Designing a minibinder for an ATP synthase delta/epsilon domain

The surface this binder covers is made mostly of beta strands, with exposed aromatic and aliphatic side chains bordered by charged and polar ones. It belongs to an ATP synthase F1 complex delta/epsilon subunit N-terminal domain-containing protein from a bacterial candidate phylum, and the sequence used may be just one domain of that protein. All structures here are computed, and every effect on binding is a model's prediction rather than a measurement.

Target: MAEQPRFKVKVFSPYQTFYKGTALSLSAQNATGPFDVLFNHGNFFTLISPGIVRVDTGYDTVEIEVTRGIMRVADNNVTLFANV

Starting design, an 80-residue minibinder: MKKEELLKILREIKEKYTNPEKKGKYKVKIKAGVDKDGYAFLETPNEPPMYIDKSQVEPFLEFVKDLLSDGVNIEIVEKD

Computed backbone of the complex, before any changes:
């Protein structure tokens, strides 16, 4: 069985980096509601609404509760700059 | 880092990394800048600024470069 493809994720705040690695999926929320990011997601920029951002690393799930943030998705890279 | 040095870096980043072929792709206007005490910040509409600790300035600058390259509208501002 082929392995699921991975993309790079970085989640940081003004004070620290919470995660830097790869992921199978990421879930988050914006003004239109919840959304998911998988491998080969199209280019995407959004403001992040309050809630939990979940990163499924394939080994564990990283959960970051954010009050606001900015997410960039491009070229199989996700960067989230957030306040917690 | 001194306010003037960081502000110069931000302005150079905006000039070098702004992608004119993607101008207007996103309507959101973001402000990035430096306050009177030399702290970098990023401000999204209708929200207070997020001030950047010294340890995060480098990843913050890389993020600004990436946003500009994607066509995000960023205004460089100075707070006195």
């Amino acid at each position: 069985m082929a392995e699921q493809p991975r993309f790079k994720v970085k989640v940081f705040s003004p004070y620290q980096t919470f995660y830097k690695g790869t992921a199978l999926s990421l879930s988050a929320q914006n003004a239109t509601g919840p959304f998911d990011v998988l491998f080969n997601h199209g280019n995407f920029f959004t403001l992040i609404s309050p809630g939990i951002v979940r990163v499924d690393t394939g080994y564990d799930t990283v959960e970051i509760e954010v009050t606001r943030g900015i997410m960039r998705v491009a070229d199989n890279n996700v960067t989230l700059f957030a306040n917690v | 880092m001194k306010k003037e040095e960081l502000l110069k870096i931000l302005r150079e980043i905006k000039e070098k990394y702004t992608n004119p072929e993607k101008k207007g792709k996103y309507k959101v206007k973001i402000k990035a800048g430096v306050d009177k005490d030399g702290y970098a910040f990023l401000e999204t509409p209708n929200e207070p600024p997020m001030y950047i600790d010294k340890s995060q300035v480098e990843p913050f600058l890389e993020f600004v470069k990436d946003l500009l390259s994607d066509g995000v509208n960023i205004e460089i501002v100075e707070k006195d």

Each candidate is made from the working design, meaning the best one so far, and is compared with it. Mutations are always in the binder.

What happens with L42→I/T44→D? The binder's strand residue L42 rests against the target's I70 and F81, while its loop residue T44 touches the target's L47 and I70 and hydrogen-bonds to R68. The candidate scores far below the working design. The model cannot place it reliably on the target, so there are no new contacts to read, and this result alone cannot divide the blame between the mutations.

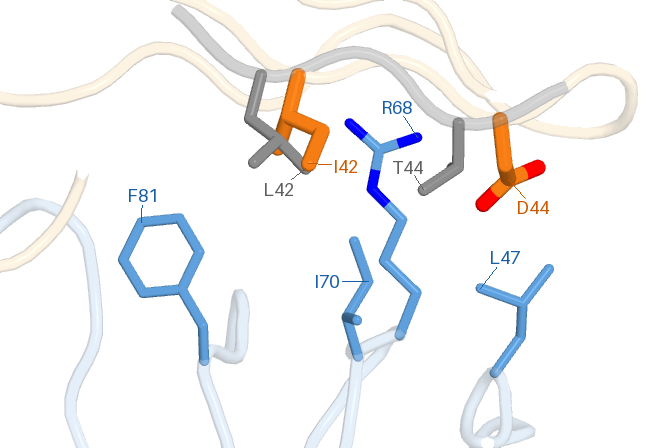
L42→I/T44→D beside target L47, R68, I70 and F81, with old side chains gray, new ones orange and target residues blue, as in all the close-ups. Dashes in these pictures mark polar contacts in a single prediction; the description keeps to bonds found in a majority of the models.

How does T44→K fare, putting a long, positive side chain where threonine meets the target's L47, I70 and R68? It is predicted to diminish binding sharply, and again no trustworthy arrangement of the complex emerges. Lysine may be too long for the site, and its charge would sit near that of the target's R68.

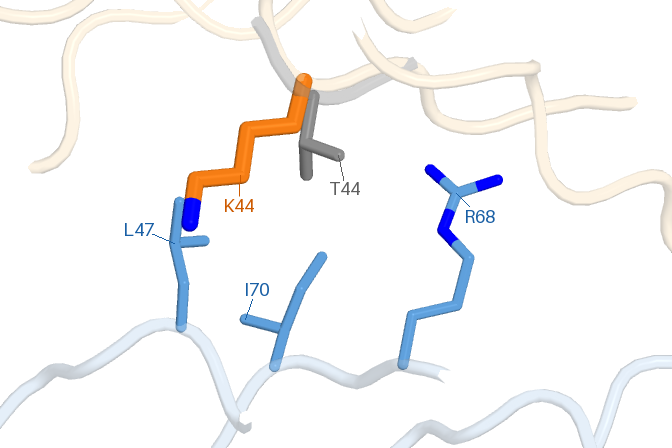
T44→K, laid onto the earlier design's pose, with target L47, R68 and I70.

What about L67→R, in the binder's second helix, where leucine lies against the target's F45 and R72? This candidate scores far below the working design, with its position on the target left uncertain. Arginine probably gives up a useful nonpolar contact with F45 while bringing positive charge close to R72.

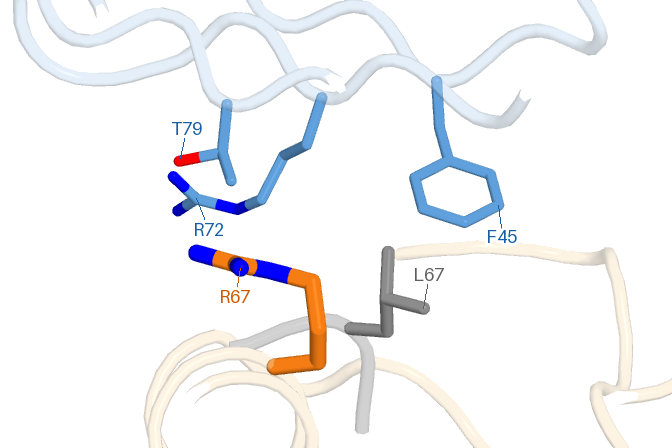
L67→R with target F45, R72 and T79.

What does Y26→L do to a binder loop whose tyrosine leans on the target's F45? It is predicted to diminish binding. Leucine still reaches F45, but elsewhere the binder's Q56 loses its hydrogen bond to the backbone of the target's Q16. A broad aromatic ring may seat the binder better than leucine does, though the contacts do not explain that distant loss.

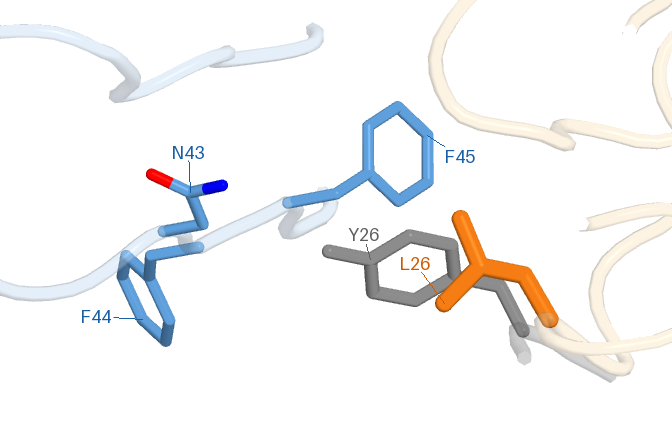
Y26→L with target N43, F44 and F45.

How does P59→D change the second helix, where proline touches the target's F12? The candidate scores above the working design and takes its place. Aspartate keeps the F12 contact and also reaches the target's K10, forming a salt bridge. That pairing of opposite charges is the likely gain, and removing a proline from a helix may also help.

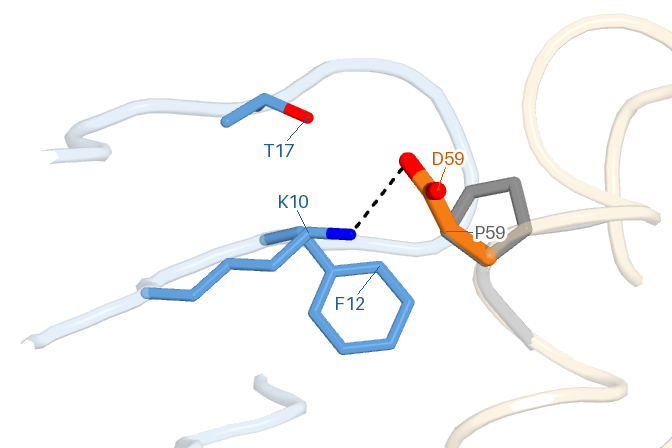
P59→D with target K10, F12 and T17.

What follows from T44→V, which swaps a hydroxyl for a methyl in the residue that touches the target's L47 and I70 and hydrogen-bonds to R68? The model predicts greatly diminished binding. Valine still meets L47 and I70, but the hydrogen bond is gone. Elsewhere, the binder's P48 comes against R68, and its D59 no longer lies closely against the target's K10. Since valine and threonine have nearly the same shape, the hydroxyl appears to be what matters.

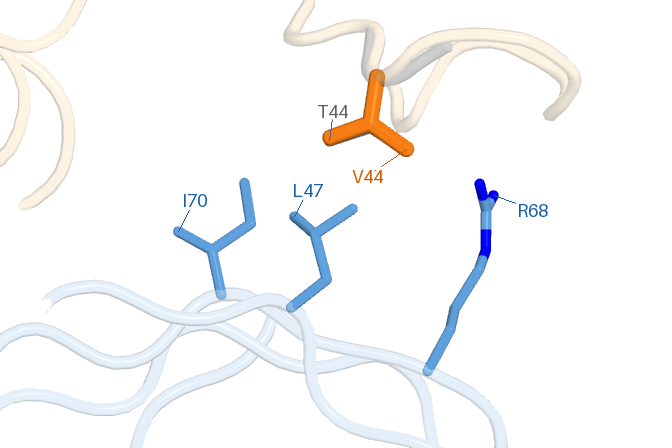
T44→V with target L47, R68 and I70.

And E47→V, at a binder loop glutamate that lies along the target's R68? It scores below the working design. Valine touches R68 too, so the contact itself survives. What is probably missed is a negative charge beside the arginine.

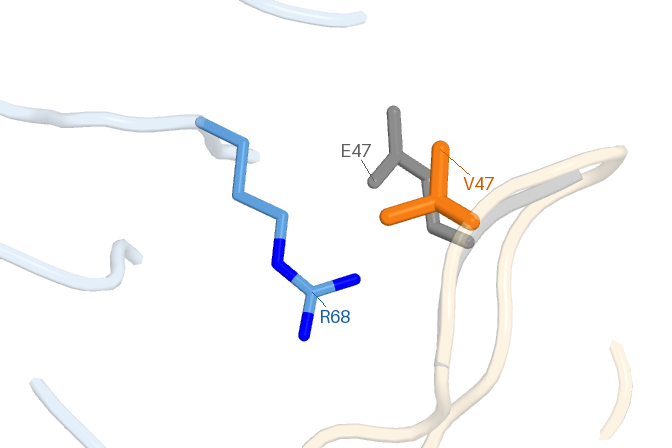
E47→V with target R68.

What does L42→I do alone, given that in the current model this strand leucine touches only the target's I70? It is predicted to boost binding, and the mutation is carried forward with P59→D. Isoleucine contacts both I70 and F81 on the target. Its branched shape generally suits strands and may fit this nonpolar patch more snugly. The result also points to T44→D as the likely trouble in the first candidate, although the working design has changed since then.

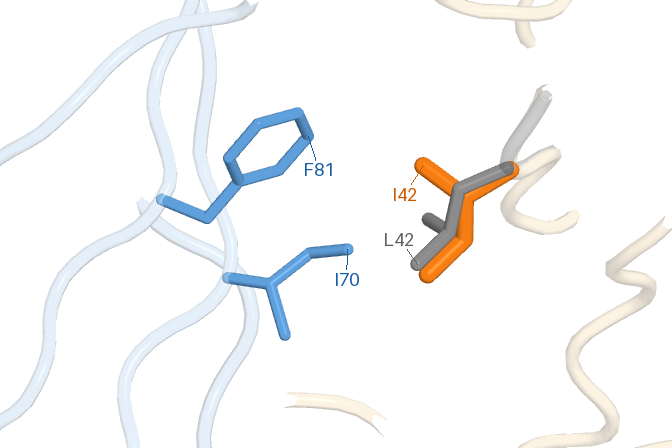
L42→I with target I70 and F81.

How does the pair G24→E/T44→V compare? The binder's G24 is in a loop with no lasting target contact, and T44 still touches the target's L47 and I70 and bonds to R68. The candidate scores below the working design. E24 does not engage the target either, V44 keeps only the nonpolar contacts, and the binder's E47 loses its contact with R68. The missing hydroxyl is a plausible cause, but the two effects are not separated here.

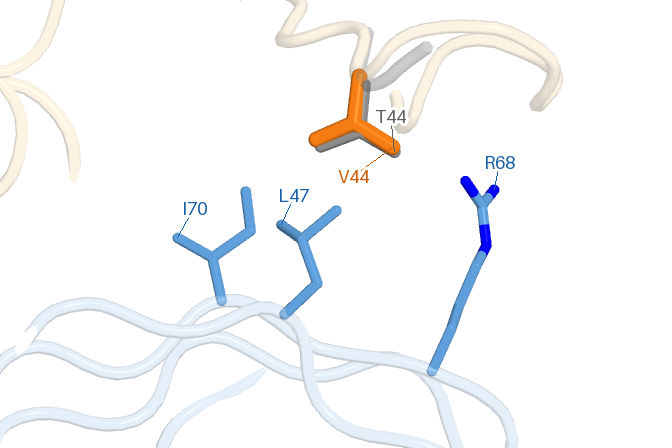
T44→V, from the G24→E/T44→V candidate, with target L47, R68 and I70.

What comes of V72→I, which enlarges a binder loop residue touching the target's F45? It scores about level with the working design, which keeps its valine. Isoleucine makes the same contact, and the binder's M50 picks up one with the target's I70. The site seems to accept either branched nonpolar side chain.

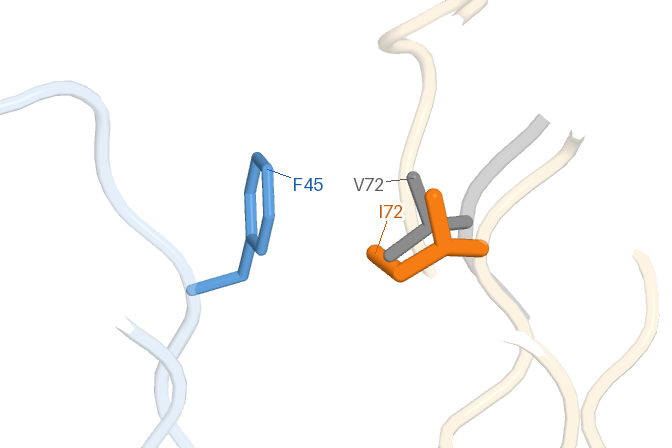
V72→I with target F45.

What does T44→V do by itself now that the binder carries I42, with threonine still meeting the target's L47, I70 and R68? It scores far below the working design. Valine again holds L47 and I70 without bonding to R68, and the binder's E47 again loses touch with that arginine. This mutation is therefore enough to account for the paired candidate's decline. That decline was smaller, for reasons the contacts do not show.

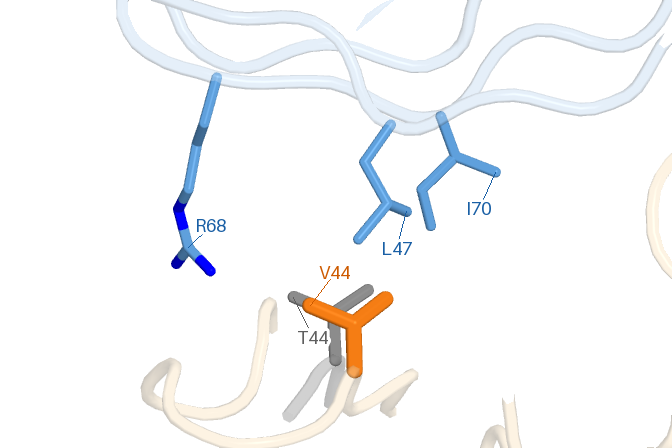
T44→V as a single mutation, with target L47, R68 and I70.

What is the effect of F63→Y, at a helix residue whose ring sits among the target's F12, I70, R72, T79 and F81? It is predicted to diminish binding. Tyrosine keeps all those contacts and even adds a hydrogen bond to the backbone of I70. Perhaps that bond does not repay the cost of burying a hydroxyl in largely nonpolar surroundings.

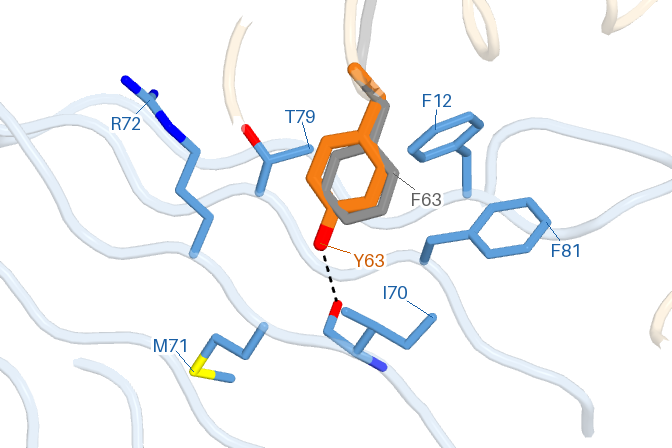
F63→Y with target F12, I70, M71, R72, T79 and F81.

What about M50→E, where a methionine on the binder's third strand lies across the target's R68, F81 and N83? The candidate lands far below the working design. Glutamate forms a salt bridge with R68 and a hydrogen bond to N83, but it leaves F81, and the binder's T44 loses its hydrogen bond to R68. The new polar contacts seem a poor trade for the nonpolar cover and the threonine's bond.

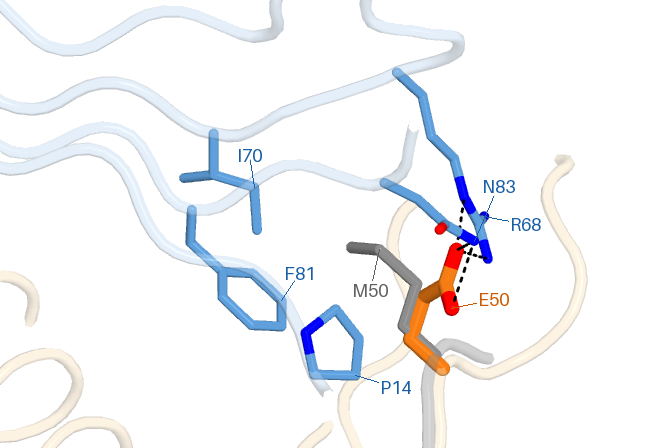
M50→E with target P14, R68, I70, F81 and N83.

How does D53→S fare in a binder loop where aspartate touches the target's Y15 and makes a backbone-to-backbone hydrogen bond with P14? Predicted binding is essentially unchanged, and D53 stays. Serine preserves both interactions and adds a hydrogen bond to the backbone of P14. The negative charge appears dispensable, and the extra bond brings no clear benefit.

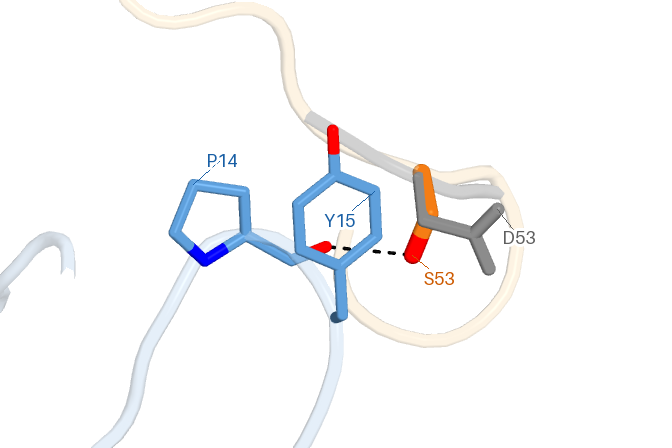
D53→S with target P14 and Y15.

And D53→E, which lengthens the same side chain beside the target's P14 and Y15? This too scores on a par with the working design and is not adopted. Glutamate retains the backbone bond and rests against both P14 and Y15. A bond between backbones needs no particular side chain, which may explain the tolerance.

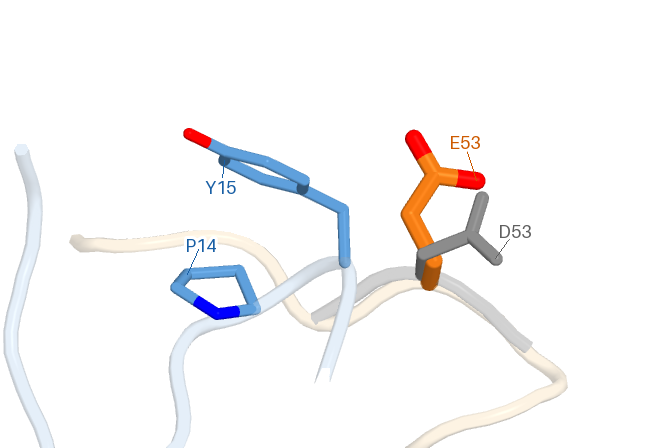
D53→E with target P14 and Y15.

What happens when F63→M puts a flexible chain in place of the ring that meets the target's F12, I70, R72, T79 and F81? The mutation is predicted to diminish binding. Methionine keeps F12, T79 and F81 but loses I70 and R72. It is suitably nonpolar, yet it probably fills the space less completely than phenylalanine.

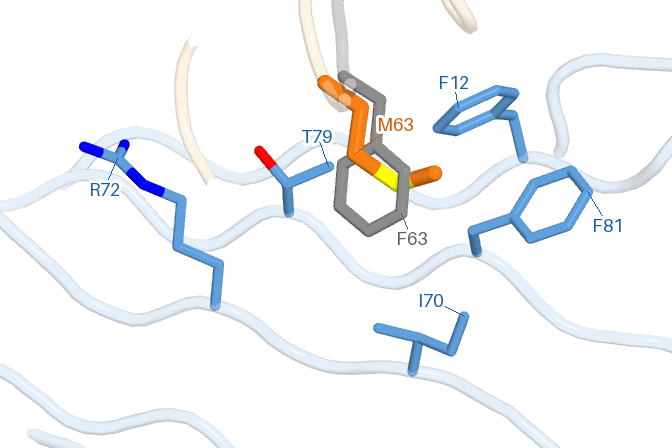
F63→M with target F12, I70, R72, T79 and F81.

How does D53→Q compare, setting an amide where aspartate touches the target's Y15 and bonds through its backbone to P14? It scores below the working design. Glutamine makes the same contacts that glutamate did, so they do not explain the drop. Nor does loss of charge alone, since neutral serine is tolerated.

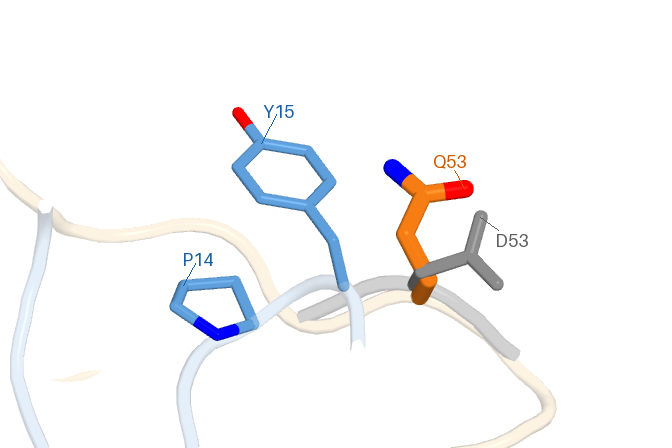
D53→Q with target P14 and Y15.

What does Y39→N/V57→L do, when neither Y39 on the binder's second strand nor V57 in its second helix is in regular contact with the target? The pair is predicted to boost binding, and both mutations enter the working design. The new residues do not engage the target either, so direct contacts offer no explanation. The effect may come through the binder's own fold, as leucine generally favors helices more than valine does, but neither mutation is tested alone.

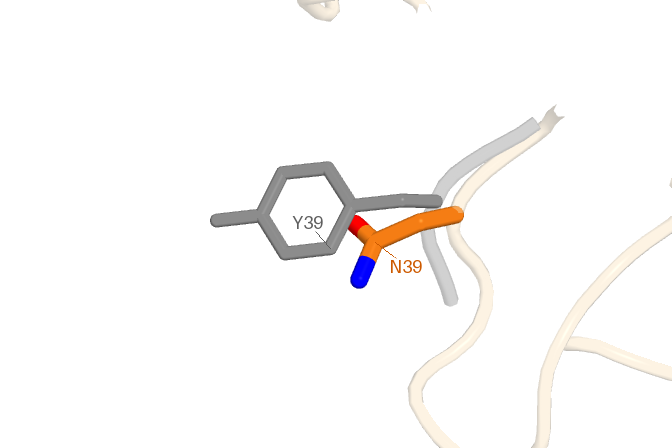
Y39→N, from the Y39→N/V57→L candidate, with no target residue near enough to draw.

What about F63→V, a small branched residue in place of the ring contacting the target's F12, I70, R72, T79 and F81? It scores far below the working design. Valine reaches only F12, and the binder's T44 loses its hydrogen bond to the target's R68. The binder's Y26 gains a hydrogen bond to the backbone of the target's F45, and the binder's D70 comes against R72, but these do not compensate. Valine likely leaves a gap in the middle of the interface.

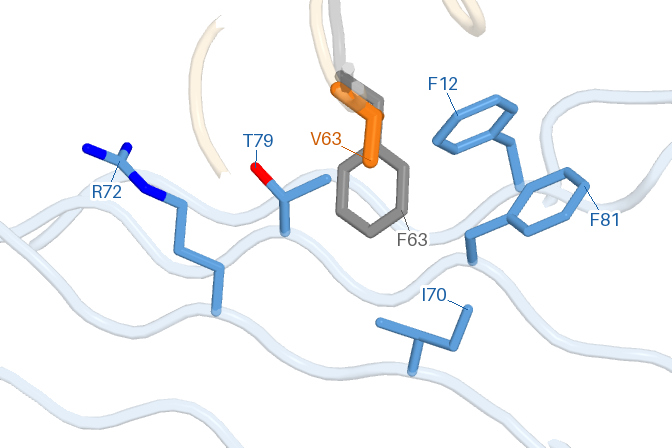
F63→V with target F12, I70, R72, T79 and F81.

The best design overall carries Y39→N/L42→I/V57→L/P59→D. It scores far above the starting design, and its interface is predicted with confidence.

Final design: MKKEELLKILREIKEKYTNPEKKGKYKVKIKAGVDKDGNAFIETPNEPPMYIDKSQLEDFLEFVKDLLSDGVNIEIVEKD

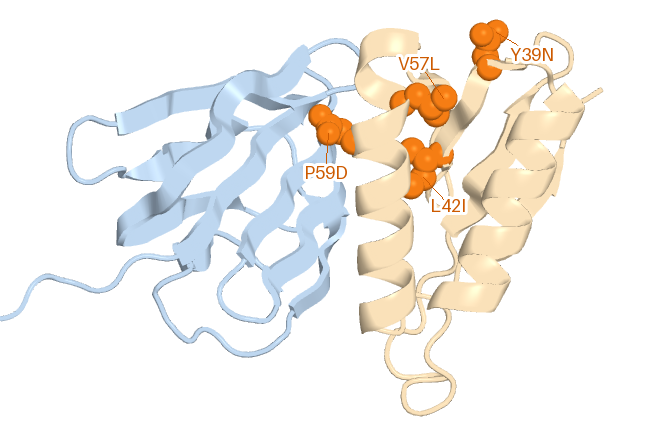
The whole final complex, with the target pale blue, the binder pale orange and the side chains that differ from the start as orange spheres.

What does this target want from a binder? The predictions favor close nonpolar cover of the patch formed by its F12, I70 and F81. On the binder, that means phenylalanine at 63 rather than tyrosine, methionine or valine, along with isoleucine at 42 and methionine at 50, with F60 and I52 also resting on F81. The target's F45 is covered by the binder's Y26, V28, I30, L67 and V72. There, tyrosine is preferred to leucine at 26, and either valine or isoleucine serves at 72.

Around that core, the predictions favor polar partners for the target's positive side chains. The binder's T44 offers a small side chain with a hydroxyl for R68, which also pairs with the binder's E47. The binder's D59 meets the target's K10, and its D66 and D70 meet the target's R72. At the target's P14 and Y15 loop, binder position 53 bonds through its backbone and accepts aspartate, serine or glutamate, though glutamine scores lower.

The changes to avoid, by these predictions, are replacing T44, shrinking F63, and introducing charge at the nonpolar positions 50 and 67. An added hydrogen bond or salt bridge is no guarantee of better predicted binding, especially when it displaces a contact already in place.